# A nanobody against a Clostridiales SIS domain protein

The target is an SIS domain-containing protein from a Clostridiales bacterium: MINFTKRRKEMLADIEEQYLGIEQAQLDALVDAILEAPRVFTAGWGRAGNIVRILGMNLVHLGKTVFCVGDNSTPAIEKGDLLIIFSASGNTKTITVLCEQAKHFGAKVALISRGGTASAMGQLADLNVVIPPLSHCGRKAGCEPTECYGLTTYQTAFIVSDLVEEMIMDRTGQTLDDIWRHHNNLE

The starting nanobody, numbered sequentially along its chain: QVQLQESGGGLVQPGGSLRLSCAASGDFSSINMIGWYRQAPGHQRELVAVKILPNFISYTESVKGRFTISRDNARKMVYLQMNSLKPEDTAVYYCNAVRVNEGYDDDTEDDYWGQGTQVTVSS

Backbone model:
Amino acid sequence: MINFTKRRKEMLADIEEQYLGIEQAQLDALVDAILEAPRVFTAGWGRAGNIVRILGMNLVHLGKTVFCVGDNSTPAIEKGDLLIIFSASGNTKTITVLCEQAKHFGAKVALISRGGTASAMGQLADLNVVIPPLSHCGRKAGCEPTECYGLTTYQTAFIVSDLVEEMIMDRTGQTLDDIWRHHNNLE
Amino acid sequence: QVQLQESGGGLVQPGGSLRLSCAASGDFSSINMIGWYRQAPGHQRELVAVKILPNFISYTESVKGRFTISRDNARKMVYLQMNSLKPEDTAVYYCNAVRVNEGYDDDTEDDYWGQGTQVTVSS
Repeated sequence: MINFTKRRKEMLADIEEQYLGIEQAQLDALVDAILEAPRVFTAGWGRAGNIVRILGMNLVHLGKTVFCVGDNSTPAIEKGDLLIIFSASGNTKTITVLCEQAKHFGAKVALISRGGTASAMGQLADLNVVIPPLSHCGRKAGCEPTECYGLTTYQTAFIVSDLVEEMIMDRTGQTLDDIWRHHNNLE
Repeated sequence: QVQLQESGGGLVQPGGSLRLSCAASGDFSSINMIGWYRQAPGHQRELVAVKILPNFISYTESVKGRFTISRDNARKMVYLQMNSLKPEDTAVYYCNAVRVNEGYDDDTEDDYWGQGTQVTVSS
């Protein structure tokens, strides 16, 4: 029988390792790109897609214009726009096509990934935020799915979405009252 | 599993039209991307057209305005309408489908290909 108190402690330790392993300069570069871009687009599949949409929502609260790739209301990407992608491997063929298209139109691409600059999307991206692999999982073939190594990458990316919001607030001086003014008022 | 079978290739005069069809079997509803690739003798296989759910469509520059990719989920069909054909469009055309699977450590993709159909535009 699994001891879920122990599992909670292990999951938190794994998240801490990945989160603290992210280079601050990469986070700073992402924040710079967000602040410079007139519009931000987000893309990703499944959990990665959901997390990058949460980042997008945080940016809307901060006054950014944000679109989700694939929504019917999403306009054409243009020169000067920023595409933010979350892809754990950085090698998803379907999203790599989106990266190529964005760069063709002169937009910048920022990739949040574990695969990093060596990945297909990492090679195309103008910016990389790398969530490092866990030290204990990268040495072993056949790690058990219950060890949740993929999940901690997604959990870490979720926390990064909130950290990026906090970093922007620090840069701009925006307050909780400023965020509330941009909050969805059709709820 | 998904299996793909192309049809509709053939010989055509410059300026003519062809419609390539790709019949899918298996779990087609789970496919995230459909595409057409082509390969001329002595060349690498190149992307011609791609449709990614829900609404992203892209074409290689040389076929924009002449080719149209479409998908019919009810019939499990992928199409490539090719108009204003040119000798440089001569190639074997391959239907492609990609399914994205969420993994624990990595994203994974299942990548399905047909066997190809020859399109020849007389020079």

Every structure and effect described here comes from comparing computed models of the complex, not from measurement.

## Variant 1

For V100→T + D106→N, the prediction is weaker binding. In the starting binder's CDR3, V100 rests against target W45 and T94, and D106 against target S89. Threonine puts a hydroxyl into a largely nonpolar contact and asparagine removes a charge, but the variant cannot be placed reliably, so the cause stays open.

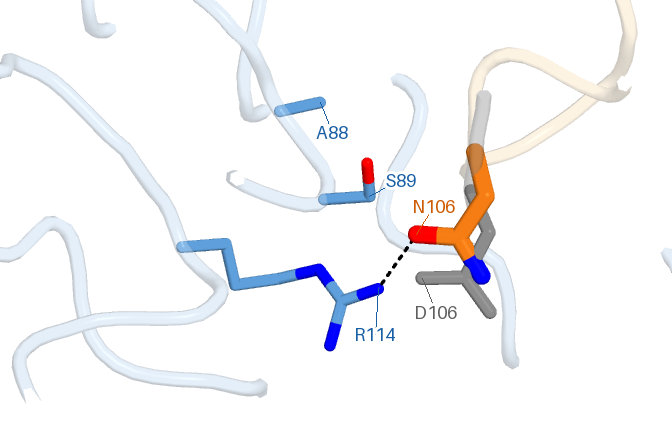
D106→N near target A88, S89 and R114, with the old side chain gray, the new one orange and target residues blue. Here and below, any dashes link polar atoms that lie close in one sampled model; the text counts only contacts that most of the models share.

## Variant 2

N32→D + E102→Y + D107→N + E109→D brings a predicted loss in affinity. N32 lies in CDR1 and the rest in CDR3. Tyrosine cannot keep binder E102's salt bridge to target R47, and aspartate shortens E109, which hydrogen-bonds to target K93 and T94. No dependable complex emerges to show which matters.

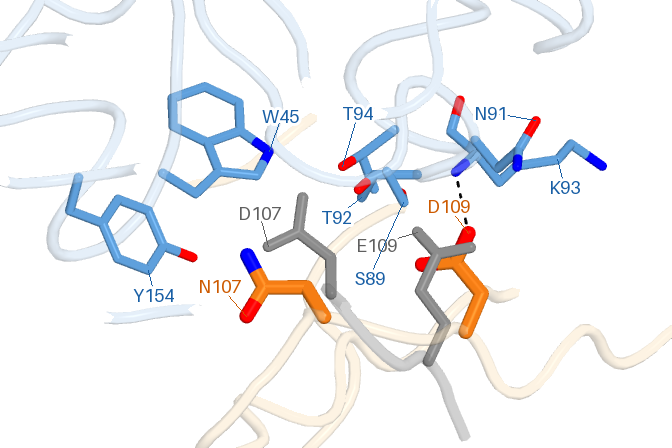
E109→D and D107→N near target W45, T92, K93 and T94.

## Variant 3

With N32→D + L53→M + D107→N + E109→D, the binder is expected to bind about as well as before. Binder N107 gains a hydrogen bond to the target's W45 backbone, while D109 keeps its bond to the K93 backbone but loses T94. In CDR2, M53 makes no lasting contact. Comparison with variant 2 casts suspicion on Y102 there, unless M53 compensates here.

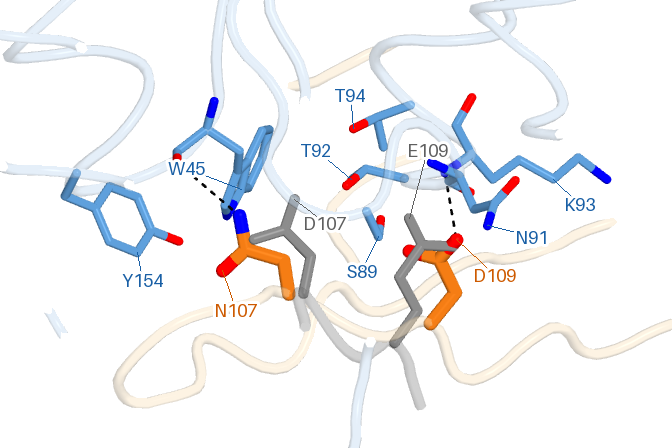
E109→D and D107→N beside target W45, S89, K93 and T94.

## Variant 4

L53→M + S58→P seems to enhance predicted affinity. In CDR2, binder S58's hydrogen bond to target Q101 gives way to a proline ring lying against V97 and Q101. This helical surface may suit a compact nonpolar group. Binder M53, like the leucine before it, only grazes target W45, though its contribution is not isolated. The pair becomes the current lead.

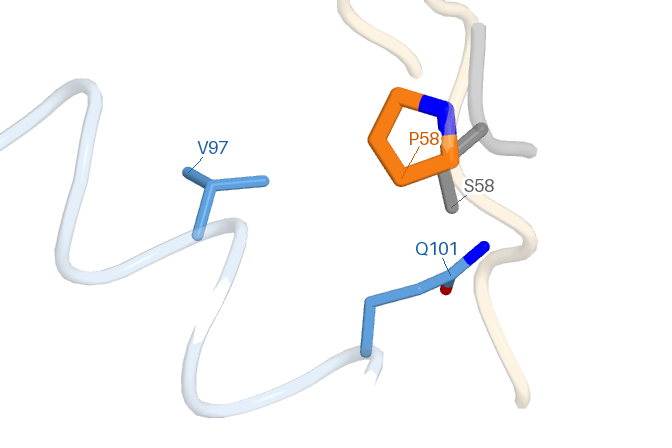
S58→P beside target V97 and Q101.

## Variant 5

With F56→V + D105→Y in place, modelled binding rises. In CDR3, binder D105's hydrogen bond to target Y154 is exchanged for tyrosine packing against G150 and L151, plausibly because glycine leaves room for a flat ring. In CDR2, the smaller V56 gives up phenylalanine's packing on target L98 and Q101, while binder I52 now reaches L98. Either substitution could be responsible, and both enter the current lead.

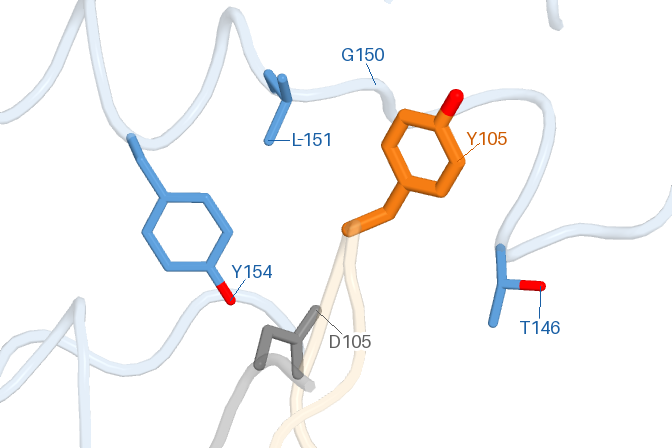
D105→Y near target T146, G150, L151 and Y154, with the old binder laid onto the new pose.

## Variant 6

For N32→D + D107→N, predicted binding is essentially flat. Binder residue 32 lies against target W45 as either amide or acid. Binder N107 leaves target T92 and hydrogen-bonds to the W45 backbone, an apparently even trade. The current lead stands.

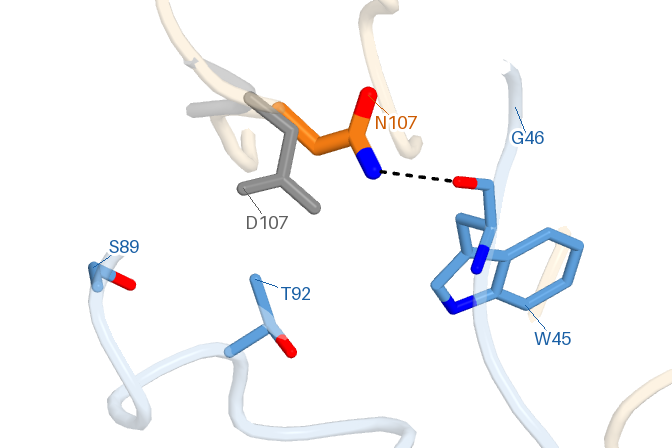
D107→N among target W45, G46, S89 and T92.

## Variant 7

P58→S + Y104→D gives a large loss in predicted affinity. Binder S58 recovers its hydrogen bond to target Q101 but leaves V97. In CDR3, D104 forms a salt bridge with target R47 in place of tyrosine's packing on L151. Exposed polar pairs must compete with water, which may explain why they fail to repay the lost nonpolar contacts.

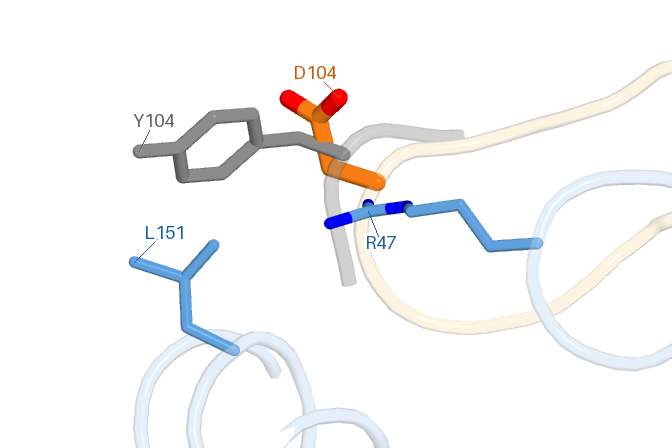
Y104→D near target R47 and L151.

## Variant 8

With N32→D + D111→A, the binder is expected to bind much more weakly. Alanine removes the CDR3 salt bridge to target K93, and binder M33, Y37 and N96 also lose hold of that lysine. Since D32 stays against target W45 and is tolerated in variant 6, D111→A is the likelier cause.

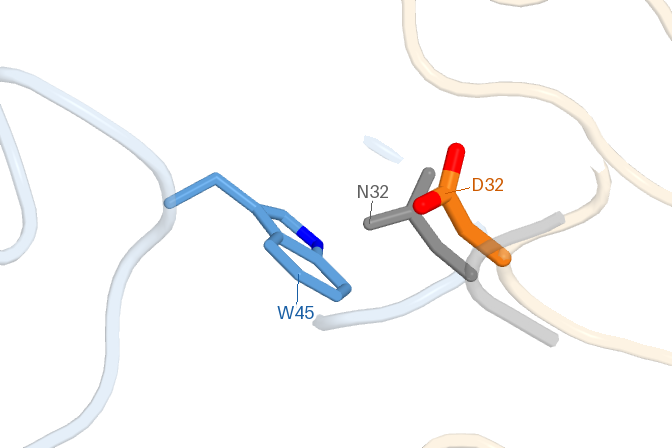
N32→D beside target W45.

## Variant 9

N96→F + V100→Q seems to diminish predicted affinity sharply. Phenylalanine cannot reproduce the hydrogen bond from binder N96, at the base of CDR3, to target K93. Glutamine brings a long polar chain to where valine meets target W45 and T94. Both are plausible mismatches, but the modelled placement is too uncertain to test them.

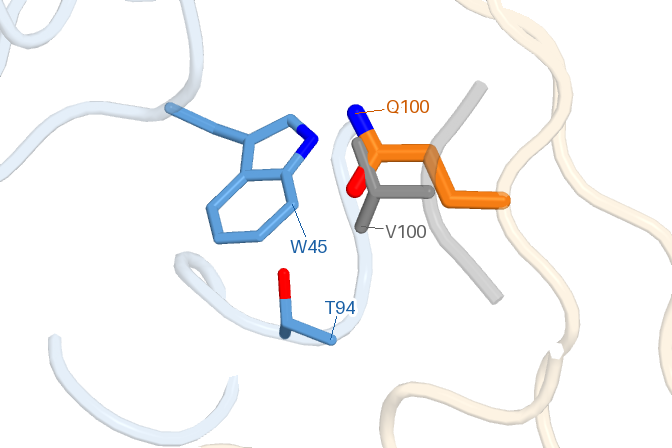
V100→Q near target W45 and T94.

## Variant 10

With V50→I + N55→G in CDR2, modelled binding falls steeply. Isoleucine enlarges a binder residue that only brushes target V97. Glycine removes the amide that hydrogen-bonds to target N72 and may loosen the loop. Without a trustworthy arrangement of the two chains, these explanations remain tentative.

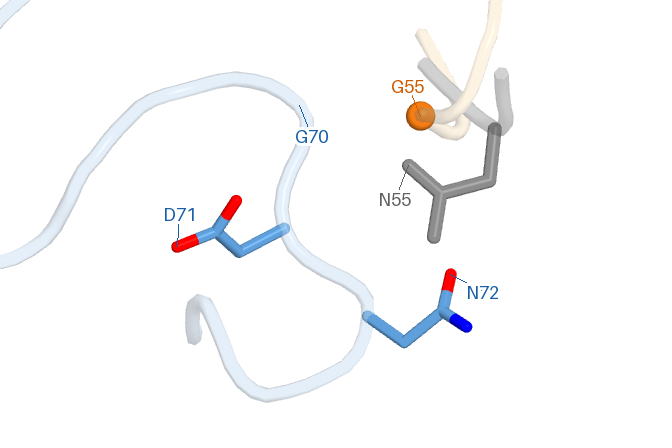
N55→G near target G70, D71 and N72.

## Variant 11

For N32→D + P54→G + E102→L + D107→N, predicted binding is up. Binder L102 gives up glutamate's hydrogen bond to the target's R47 backbone, stays against G46 and adds nonpolar contact with W45. Binder G54 loses proline's contact with target G70, but neighboring M53 gains packing on W45 and V69, perhaps because CDR2 can relax.

D32 and N107 behave as in variant 6, where the pair is neutral, so the gain probably involves G54, L102 or both. All four substitutions pass into the current lead.

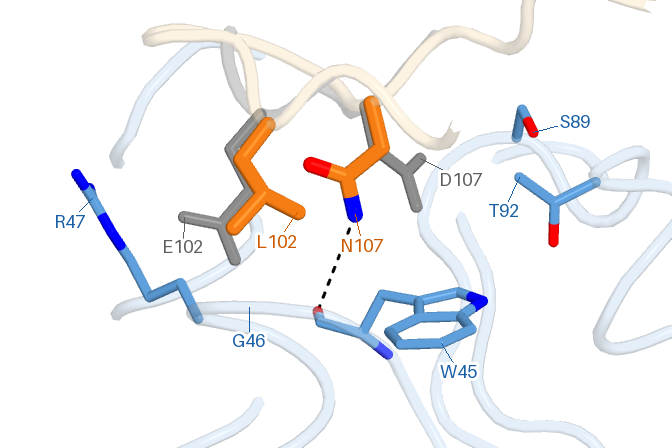
D107→N and E102→L near target W45, G46, R47, S89 and T92.

## Variant 12

D32→Y + D111→F brings a severe loss in predicted affinity. Binder Y32 still lies against target W45. Binder F111 touches target K93 but cannot pair with its charge, and binder M33 and Y37 again disengage from it. Together with variant 8, this suggests that position 111 needs charge more than bulk.

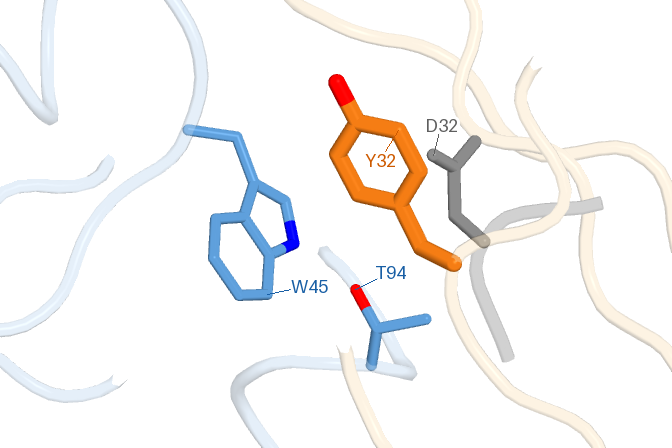
D32→Y near target W45 and T94.

## Variant 13

With V100→Y + N107→E, the binder is expected to bind far less well. Binder Y100 keeps target W45 and adds T92, while E107 leaves the W45 backbone to hydrogen-bond with target S87, A88 and S89. However, binder L102 loses target W45 and G46, and Y104 loses L151. The larger side chains may gain their contacts by displacing the rest of CDR3.

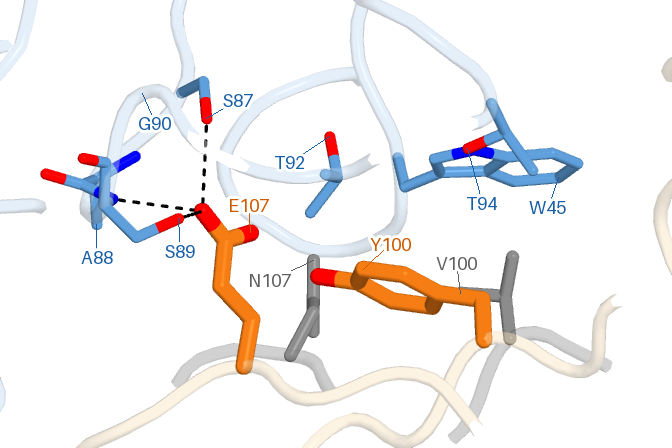
V100→Y and N107→E near target W45, S87, A88, S89 and T92.

## Variant 14

Y104→M + E109→W seems to diminish predicted affinity greatly. Binder M104 preserves contact with target L151. Binder W109 covers target N91, T92 and K93, but forfeits glutamate's hydrogen bonds to the K93 and T94 backbone and the T94 side chain. Backbone NH groups at the start of a helix welcome a carboxylate, so this loss is the more evident suspect.

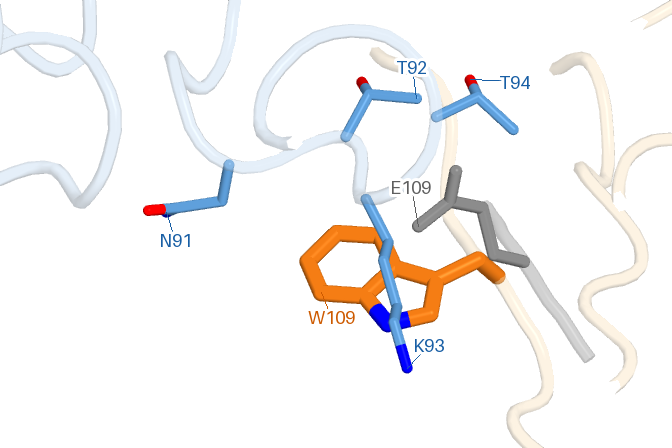
E109→W beside target N91, T92, K93 and T94.

## Variant 15

With M53→L + P58→S + Y105→D + E109→D in place, modelled binding drops a long way. Binder L53 keeps target W45 but loses methionine's reach to V69, G70 and L98, and S58 leaves target V97. Binder D105 retains target G150 without T146 or Y154, and the shorter D109 misses target T94. The interface thins in several places, and no single substitution can be blamed.

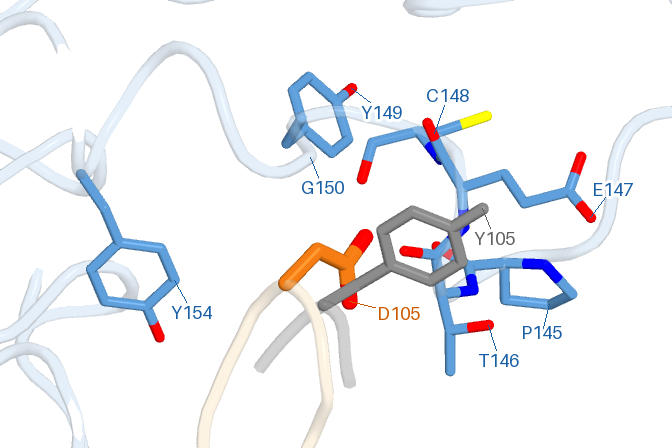
Y105→D near target T146, G150 and Y154.

## Variant 16

For D32→L + V50→D + Y104→N + Y105→F, predicted binding is sharply down, and no convincing complex forms. Leucine alters the binder's contact with target W45, aspartate puts charge near V97, asparagine removes the ring against L151, and phenylalanine drops a hydroxyl near T146 and G150. The poorly solvated charge that D50 might introduce is one possible cause.

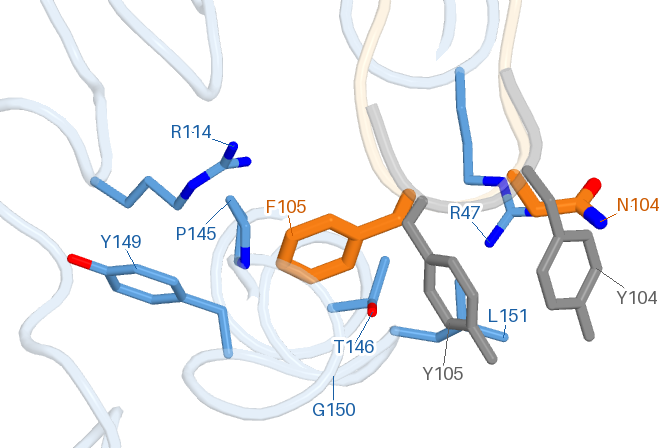
Y104→N and Y105→F near target R47, T146, G150 and L151.

## Variant 17

M53→W + N55→Y gives a loss in predicted affinity. Binder W53 meets the same target residues as methionine (W45, V69, G70 and L98), so its bulk finds no new partner, and binder I52 slips off W45. Binder Y55 merely skims target N72, losing the hydrogen bond. As in variant 10, replacing N55 accompanies a setback, though never in isolation.

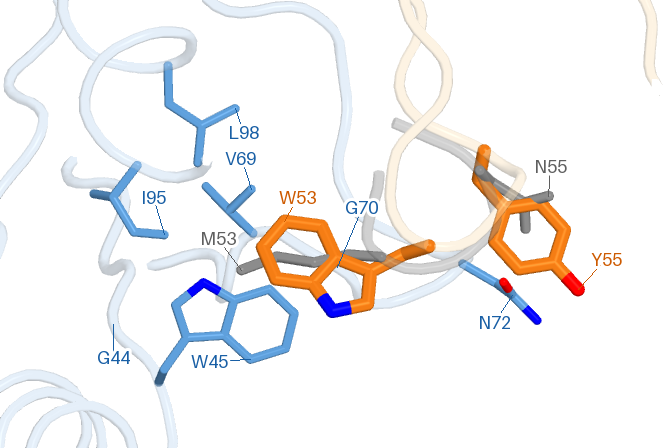
M53→W and N55→Y near target W45, V69, G70, N72 and L98.

## The resulting design

The best design is variant 11, carrying N32→D + L53→M + P54→G + F56→V + S58→P + E102→L + D105→Y + D107→N. It is predicted to bind far better than the starting nanobody, with moderate confidence in the modelled interface.

Its sequence is: QVQLQESGGGLVQPGGSLRLSCAASGDFSSIDMIGWYRQAPGHQRELVAVKIMGNVIPYTESVKGRFTISRDNARKMVYLQMNSLKPEDTAVYYCNAVRVNLGYYDNTEDDYWGQGTQVTVSS

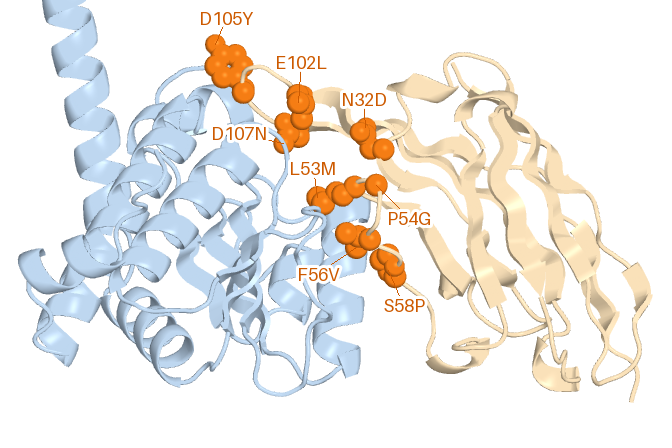
The final complex, with the target pale blue, the binder pale orange and side chains that differ from the start as orange spheres.

## What the target wants

The predictions favor a polar anchor around target K93 and T94: an acid at binder 111 to pair with the lysine, an amide at 96 to hydrogen-bond with it, and glutamate at 109 to reach both residues. Aspartate at 109 is tolerated in one combination but falls short of T94.

Elsewhere they favor moderately sized nonpolar groups. Binder I52, M53, V100 and L102 surround target W45, and P58 lies against target V97 and Q101. Tyrosines at binder 104 and 105 cover target L151 and G150, while asparagine at 55 supplies a hydrogen bond to target N72.

Because the substitutions come in groups, these preferences are inferences. The models argue against stripping the acids from binder 109 or 111, crowding positions 100 and 107 with larger side chains, and trading nonpolar packing for new hydrogen bonds or salt bridges.